Engineer: The target is a bacterial YCII-related domain-containing protein: MEATRVTREQVLEASKGMLQKQFYVVFSKPTNGIGPVMENVPVHLEHQRKIEREGILVAAGPHWTDDEKFWDGEGMFVIRASSTEQARELAAADPMHQCGARSFTVRPWLVNEGRLDLRIEFSTGKMTLD

The starting design is an 88-residue minibinder: SLKSTLKIIESGGLSDEELVSIYLFLAREVAEALYEDIDDEEILKIIQKALKALRKRAKEKGNKDVERYVKKAIKVFSKHVEKVDKRR

The predicted pose of the binder on its target:
């Protein structure tokens, strides 16, 4: 039994005037414990730096365990893409996913609300993001 | 820093936690060197020396996981060193 569904178009109309910028969230988790993940940290970090400079990567980072004490090899990154299919192709290019140390899922994500504050010091070039 | 980290590794007596922390630090240094296409001989030699020293300390401690992680990092980094050497 399926409840009445709400379409993407209905949500877009209801949030008209908000940011309405679509990103894609990649959830990445170990397939065989943290060992293979640890082995591939260098090449994964290199890849992340590359896609960050290319303008693909919005943000990325590890997920802690719920008690905030450990990292078991999981992570999440938010990327720019034209479609979920392109987002999957971009995510598949990560060495962590190519070698099978981690598997991933991709979800389209509409960003409507949020705030970033930037301070830039002209004499030092120092930037602070809150 | 790379130099202070190498000094710590060479002093020995590292716990399993310290071995993991140092590996993660060196993994970032390797990634940076690869991405920035670093060719400075002094920097490359320090990274290579630190990786080999960490592998030795992991083996002495019996930490097979860190030994394995560092072995792969050495292999990955050696490919970069070879690329740089071919340009000379």
């Amino acid at each position: 039994m399926e409840a009445t569904r709400v379409t993407r178009e209905q949500v877009l109309e209801a949030s008209k005037g908000m940011l309405q910028k679509q990103f894609y969230v990649v959830f990445s988790k170990p397939t065989n414990g943290i060992g293979p993940v640890m082995e591939n940290v260098p090449v994964h970090l290199e890849h992340q730096r590359k896609i960050e400079r290319e303008g693909i990567l919005v943000a990325a980072g590890p997920h802690w365990t719920d008690d905030e004490k450990f990292w078991d090899g999981e992570g999440m990154f938010v990327i720019r893409a034209s479609s979920t299919e392109q987002a999957r192709e971009l995510a598949a290019a990560d060495p962590m996913h190519q070698c099978g140390a981690r598997s991933f899922t991709v979800r389209p994500w509409l960003v409507n609300e949020g705030r970033l504050d930037l301070r830039i010091e002209f004499s030092t070039g120092k930037m602070t993001l809150d | 820093s790379l130099k202070s980290t190498l000094k710590i590794i060479e002093s020995g007596g590292l716990s399993d936690e310290e071995l993991v922390s140092i590996y993660l630090f060196l993994a970032r240094e390797v990634a940076e060197a690869l991405y920035e296409d670093i060719d400075d001989e002094e920097i490359l030699k320090i990274i290579q020396k630190a990786l080999k020293a960490l592998r030795k300390r992991a083996k002495e401690k019996g930490n097979k996981d860190v030994e394995r992680y560092v072995k792969k990092a050495i292999k990955v980094f050696s490919k970069h060193v070879e690329k740089v050497d071919k340009r000379r």

Where do they meet?

Analyst: Every structure and outcome here is a computational prediction, not an assay result. The binder's second and fourth helices lie against a mostly helical site. There the target offers nonpolar M38, V41, P42, V43 and L45, acidic E39 and E46, and basic R49, K50 and R53. Each mutant is built on the working design, the best so far, and compared with it.

Engineer: Would the binder mutant L24V/R28M lose grip on the target?

Analyst: Yes, its predicted grip loosens greatly. Binder L24 rests on target M38, and R28 on target L45, while their replacements only graze those residues. Binder A27 also loses target V41. Thinner packing probably hurts, though either swap could be responsible.

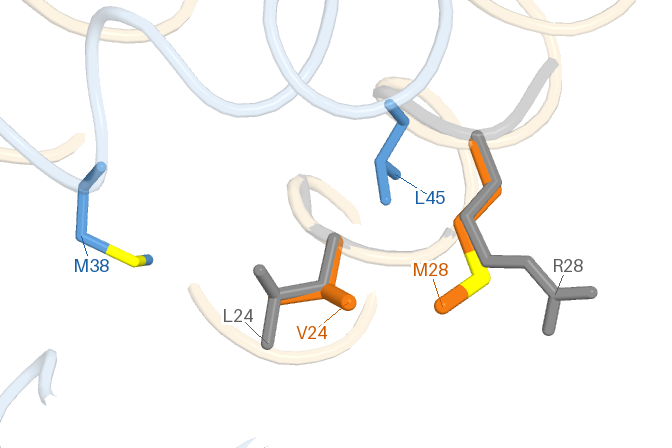
L24V/R28M beside target M38 and L45, with old side chains gray, new ones orange and target residues blue. Only one of the repeated predictions is pictured each time, with dashes for its possible hydrogen bonds; a bond that most other predictions lack is treated as absent in the text.

Engineer: Does L34R/Y35D leave binding better or worse?

Analyst: Far worse, by prediction. Binder L34 leans on target E46, while Y35 lies along target R49, K50 and R53, hydrogen-bonding to the last. The mutant has no reliable placement, so its contacts cannot explain the loss.

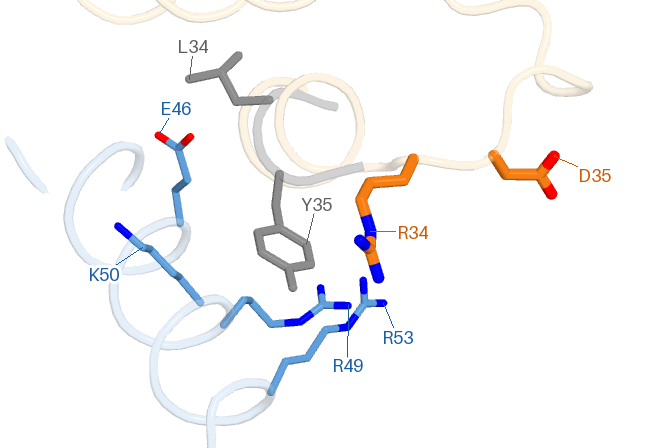
L34R/Y35D laid onto the working design's pose, with target E46, R49, K50 and R53.

Engineer: Is binding stronger or weaker with Y23V/E32R?

Analyst: Much weaker in the model, with no dependable pose. Binder Y23 packs against target M38 and hydrogen-bonds to its backbone, which valine's side chain cannot do. Binder E32 pairs with target R49, which arginine might repel. Either change could matter.

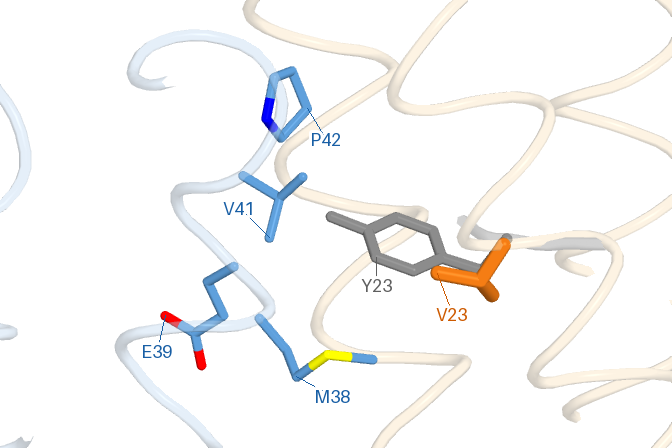
Y23V laid onto the working design's pose, with target M38, E39, V41 and P42.

Engineer: Would L34P outcompete the working design?

Analyst: No, it is expected to lose badly. The leucine touches target E46, whereas the mutant cannot be placed with confidence. Proline lacks a backbone amide hydrogen and may disturb the binder's second helix.

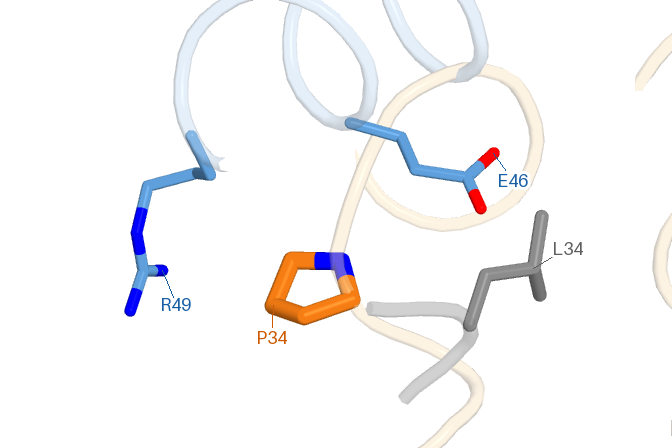
L34P laid onto the working design's pose, with target E46 and R49.

Engineer: Does L24R enhance binding?

Analyst: No, it sharply reduces predicted binding. Leucine sits against target M38, but arginine only brushes M38 and W71. Binder A27, R28 and V30 also lose target V41, L45 and P42, respectively. This nonpolar patch seems a poor home for a charge.

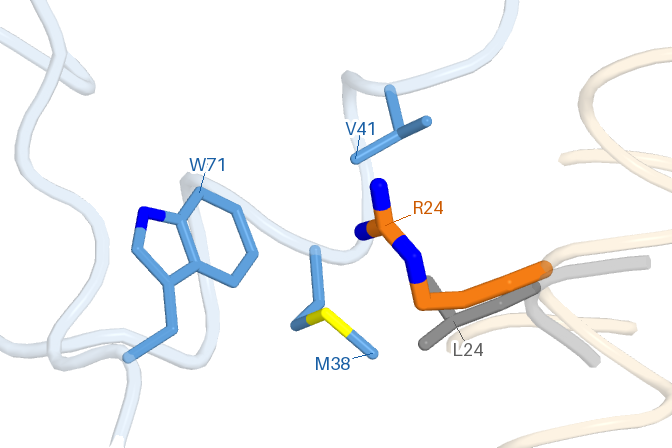
L24R with target M38, V41 and W71.

Engineer: Is Y35W/R68I bad news for binding?

Analyst: Yes, the prediction is very bad. Tryptophan still covers target R49, K50 and R53 but drops the hydrogen bond to R53. Isoleucine still touches target E39 but drops the salt bridge. Packing on target P42 and L45 also thins, so no single cause stands out.

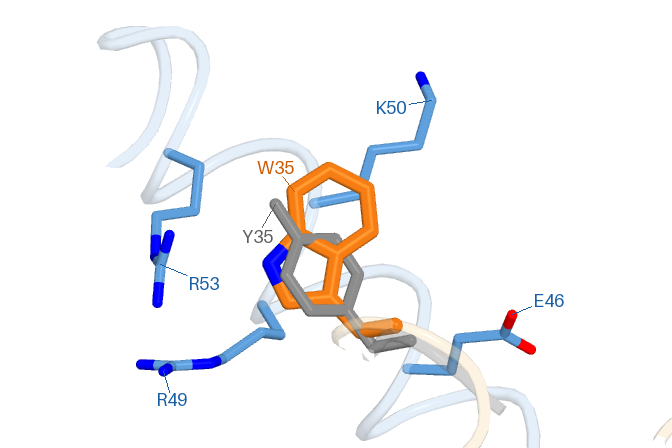
Y35W with target E46, R49, K50 and R53.

Engineer: Would L34R/Y69W lose grip?

Analyst: Yes, its modelled grip is far looser. Binder L34 meets target E46, and Y69 fits against target G35, M38 and E39. Tryptophan might crowd that spot, but with paired swaps and no trustworthy pose, the cause stays open.

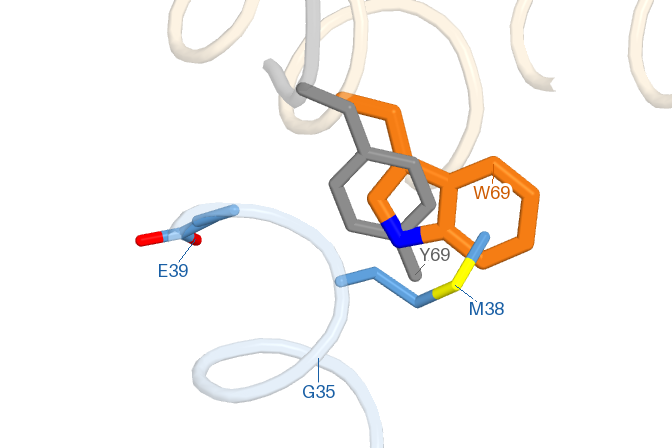
Y69W laid onto the working design's pose, with target G35, M38 and E39.

Engineer: Tell me whether Y35A binds better or worse than the working design.

Analyst: Better, by prediction, and it becomes the working design. Tyrosine spans target R49, K50 and R53. Alanine nestles against target E46 and R49, and its backbone supplies the hydrogen bond to R53. A small side chain may let the helix settle closer.

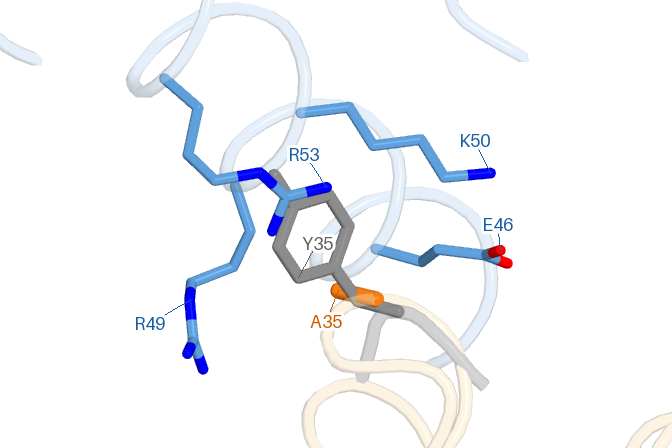
Y35A with target E46, R49, K50 and R53.

Engineer: Which word fits binding with A31Y, stronger or weaker?

Analyst: Weaker, by a wide computed margin. Binder A31 is tucked against target P42, L45 and E46, and the mutant finds no convincing pose. There is probably no room for a ring.

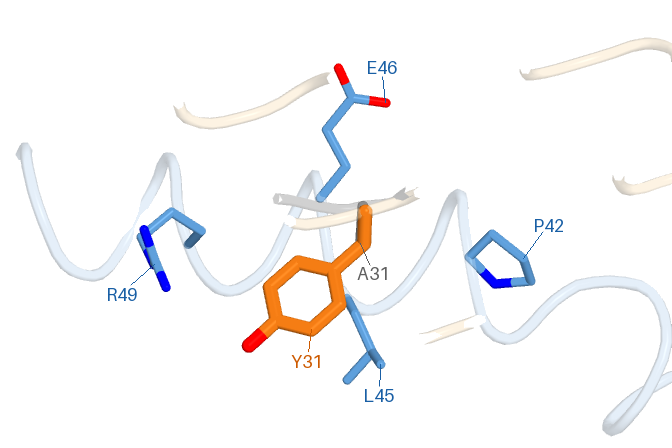
A31Y with target P42, L45, E46 and R49.

Engineer: Would A27M beat the working design to the target?

Analyst: No, it is predicted to lose heavily. Alanine and methionine both touch target V41 and P42, so the contacts do not explain it. The extra bulk may hold the helices apart.

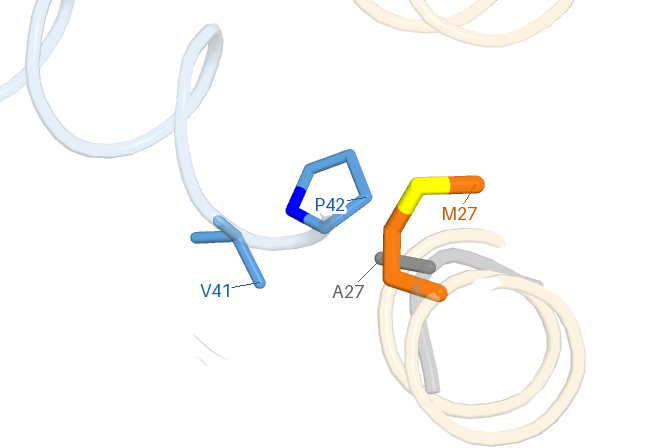
A27M with target V41 and P42.

Engineer: Does L24F/L34R enhance binding?

Analyst: Yes, predicted binding improves, and both swaps join the working design. Phenylalanine keeps target M38 and reaches W71 in a target loop. Arginine keeps the packing on target E46 and adds a salt bridge to it. Binder A27 loses target V41. Both new contacts plausibly help, but neither swap is isolated. The earlier losses involving L34R evidently did not rule it out in another setting.

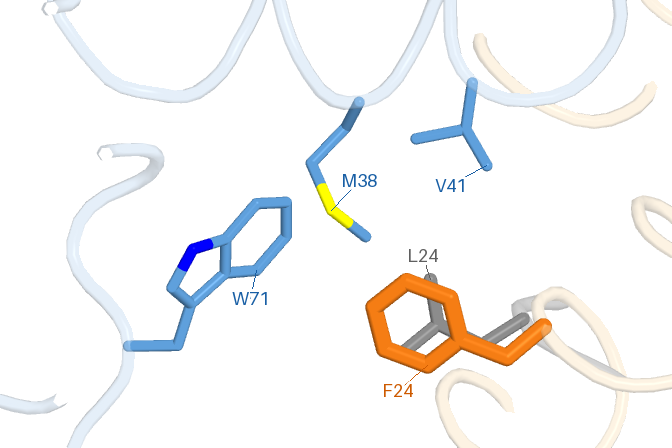
L24F with target M38, V41 and W71.

Engineer: Does F24L/Y69F spell trouble for binding?

Analyst: Yes, serious trouble in the model. Leucine touches target M38 and V41 but gives up W71. Binder F69 keeps the tyrosine's contacts with target G35, M38 and E39, while binder K72 stops packing against E39. The missing ring at 24 or hydroxyl at 69 could be responsible.

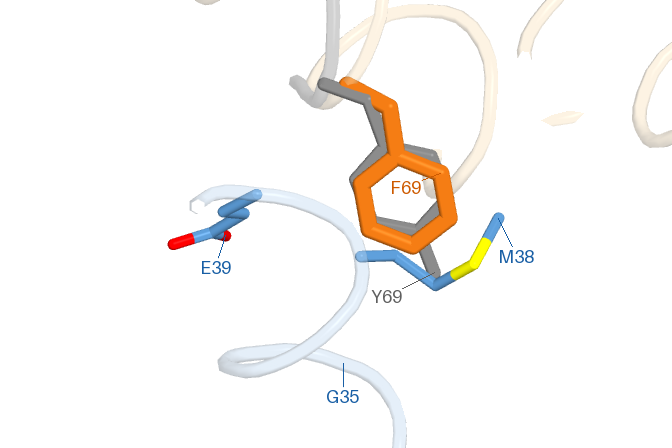
Y69F with target G35, M38 and E39.

Engineer: If A31G/K49R were made, would its grip slip?

Analyst: Yes, it is expected to slip badly, and its pose is uncertain. Binder A31 touches target L45 and E46, while the binder's own K49, on its third helix, has no steady target contact. Glycine removes a packing methyl and favors helices less, making it the likelier, though unproven, cause.

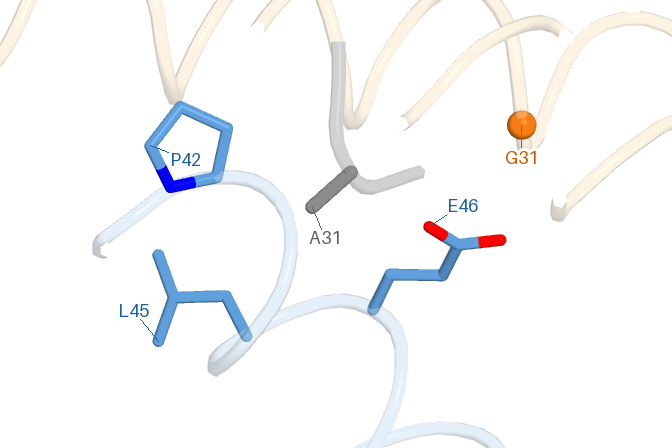
A31G laid onto the working design's pose, with target P42, L45 and E46.

Engineer: Is binding better or worse with E36D/Q48E?

Analyst: Better, as computed, so the working design takes both. Binder E36 pairs only with target R53 at this stage, whereas the shorter aspartate bridges to R49 and R53 and packs against R49. Binder A35 also gains target K50. Binder position 48 makes no lasting target contact either way, so aspartate is the plausible contributor, but it is not tested alone.

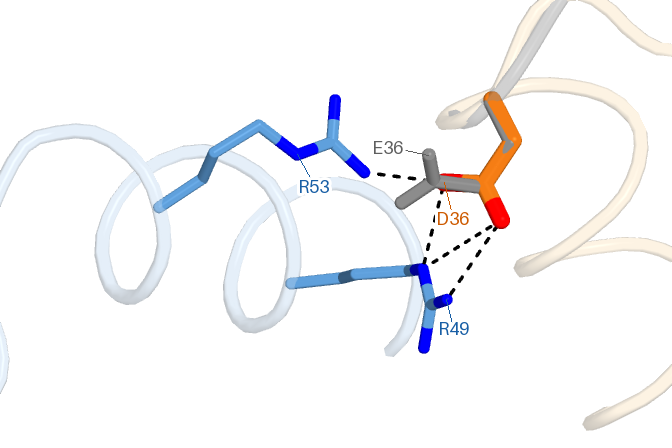
E36D with target R49 and R53.

Engineer: Stronger or weaker binding for F24V/R34M?

Analyst: Far weaker, by prediction. Binder F24 now covers target M38, V41 and W71, while valine merely skims M38. Methionine touches target E46 without arginine's salt bridge, and binder A35 loses target K50. Added packing on target L45 and P42 apparently cannot compensate.

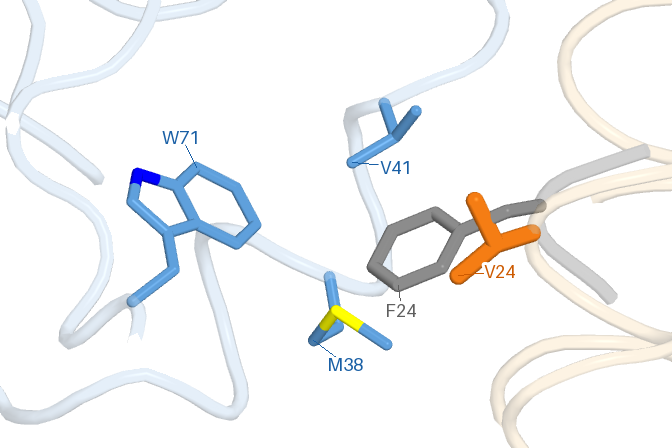
F24V with target M38, V41 and W71.

Engineer: Would R34P/D36A outcompete the working design?

Analyst: No, it is expected to fall far behind. Proline still touches target E46 but loses the salt bridge, and alanine gives up the bridges to target R49 and R53. Binder F24 and A35 also shed packing, though binder K72 gains a bridge to target E39. Lost charge pairs and helix strain may both contribute.

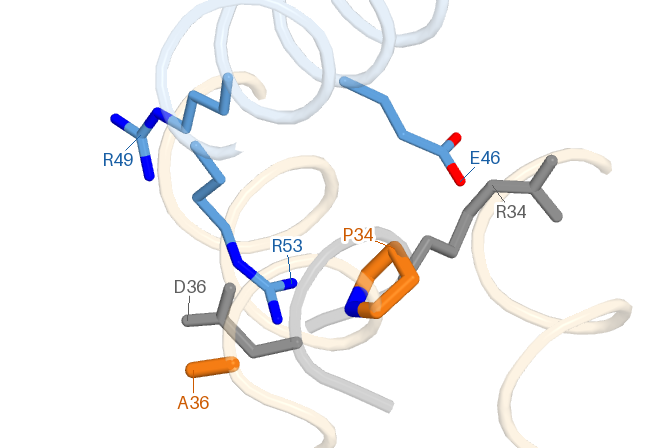
R34P/D36A with target E46, R49 and R53.

Engineer: Which design comes out best overall?

Analyst: The one carrying L24F/L34R/Y35A/E36D/Q48E, which has a confidently modelled interface and is predicted to bind far better than the start: SLKSTLKIIESGGLSDEELVSIYFFLAREVAEARADDIDDEEILKIIEKALKALRKRAKEKGNKDVERYVKKAIKVFSKHVEKVDKRR

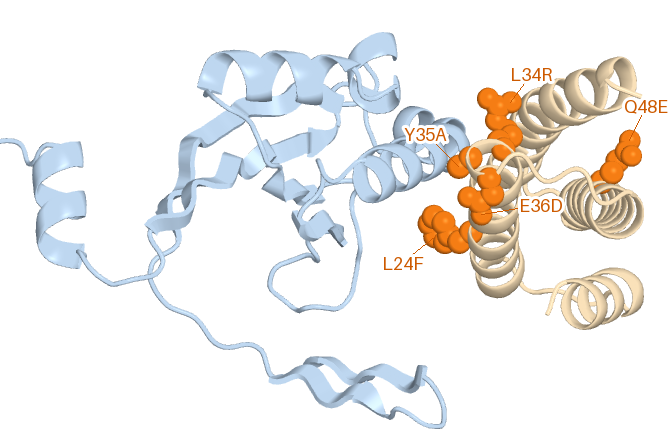
The whole final complex, with the target pale blue, the binder pale orange and side chains that differ from the start as orange spheres.

Engineer: What does this target want from a binder?

Analyst: The predictions favor a helix with aromatic side chains at one end of its contact face, small ones along the middle and complementary charges at the other end. Binder Y23 hydrogen-bonds to the backbone of target M38, and F24 covers target M38, V41 and W71. Alanine suits binder positions 27, 31 and 35, each supported by a single swap. Binder R34 pairs with target E46, while acidic E32 and D36 meet target R49, with D36 also reaching R53.

On the binder's fourth helix, R68 and K72 engage target E39, and K72 hydrogen-bonds to target N40. Binder Y69 lies over target G35, M38 and E39, and V76 meets target V43. Support for these and for the charge pairs comes only from contacts or paired swaps.

The predictions argue against bulk at binder positions 27 and 31, arginine at 24 and proline at 34. Less certainly, they disfavor valine at 24, glycine at 31 and giving up the salt bridges to the target's charged side chains.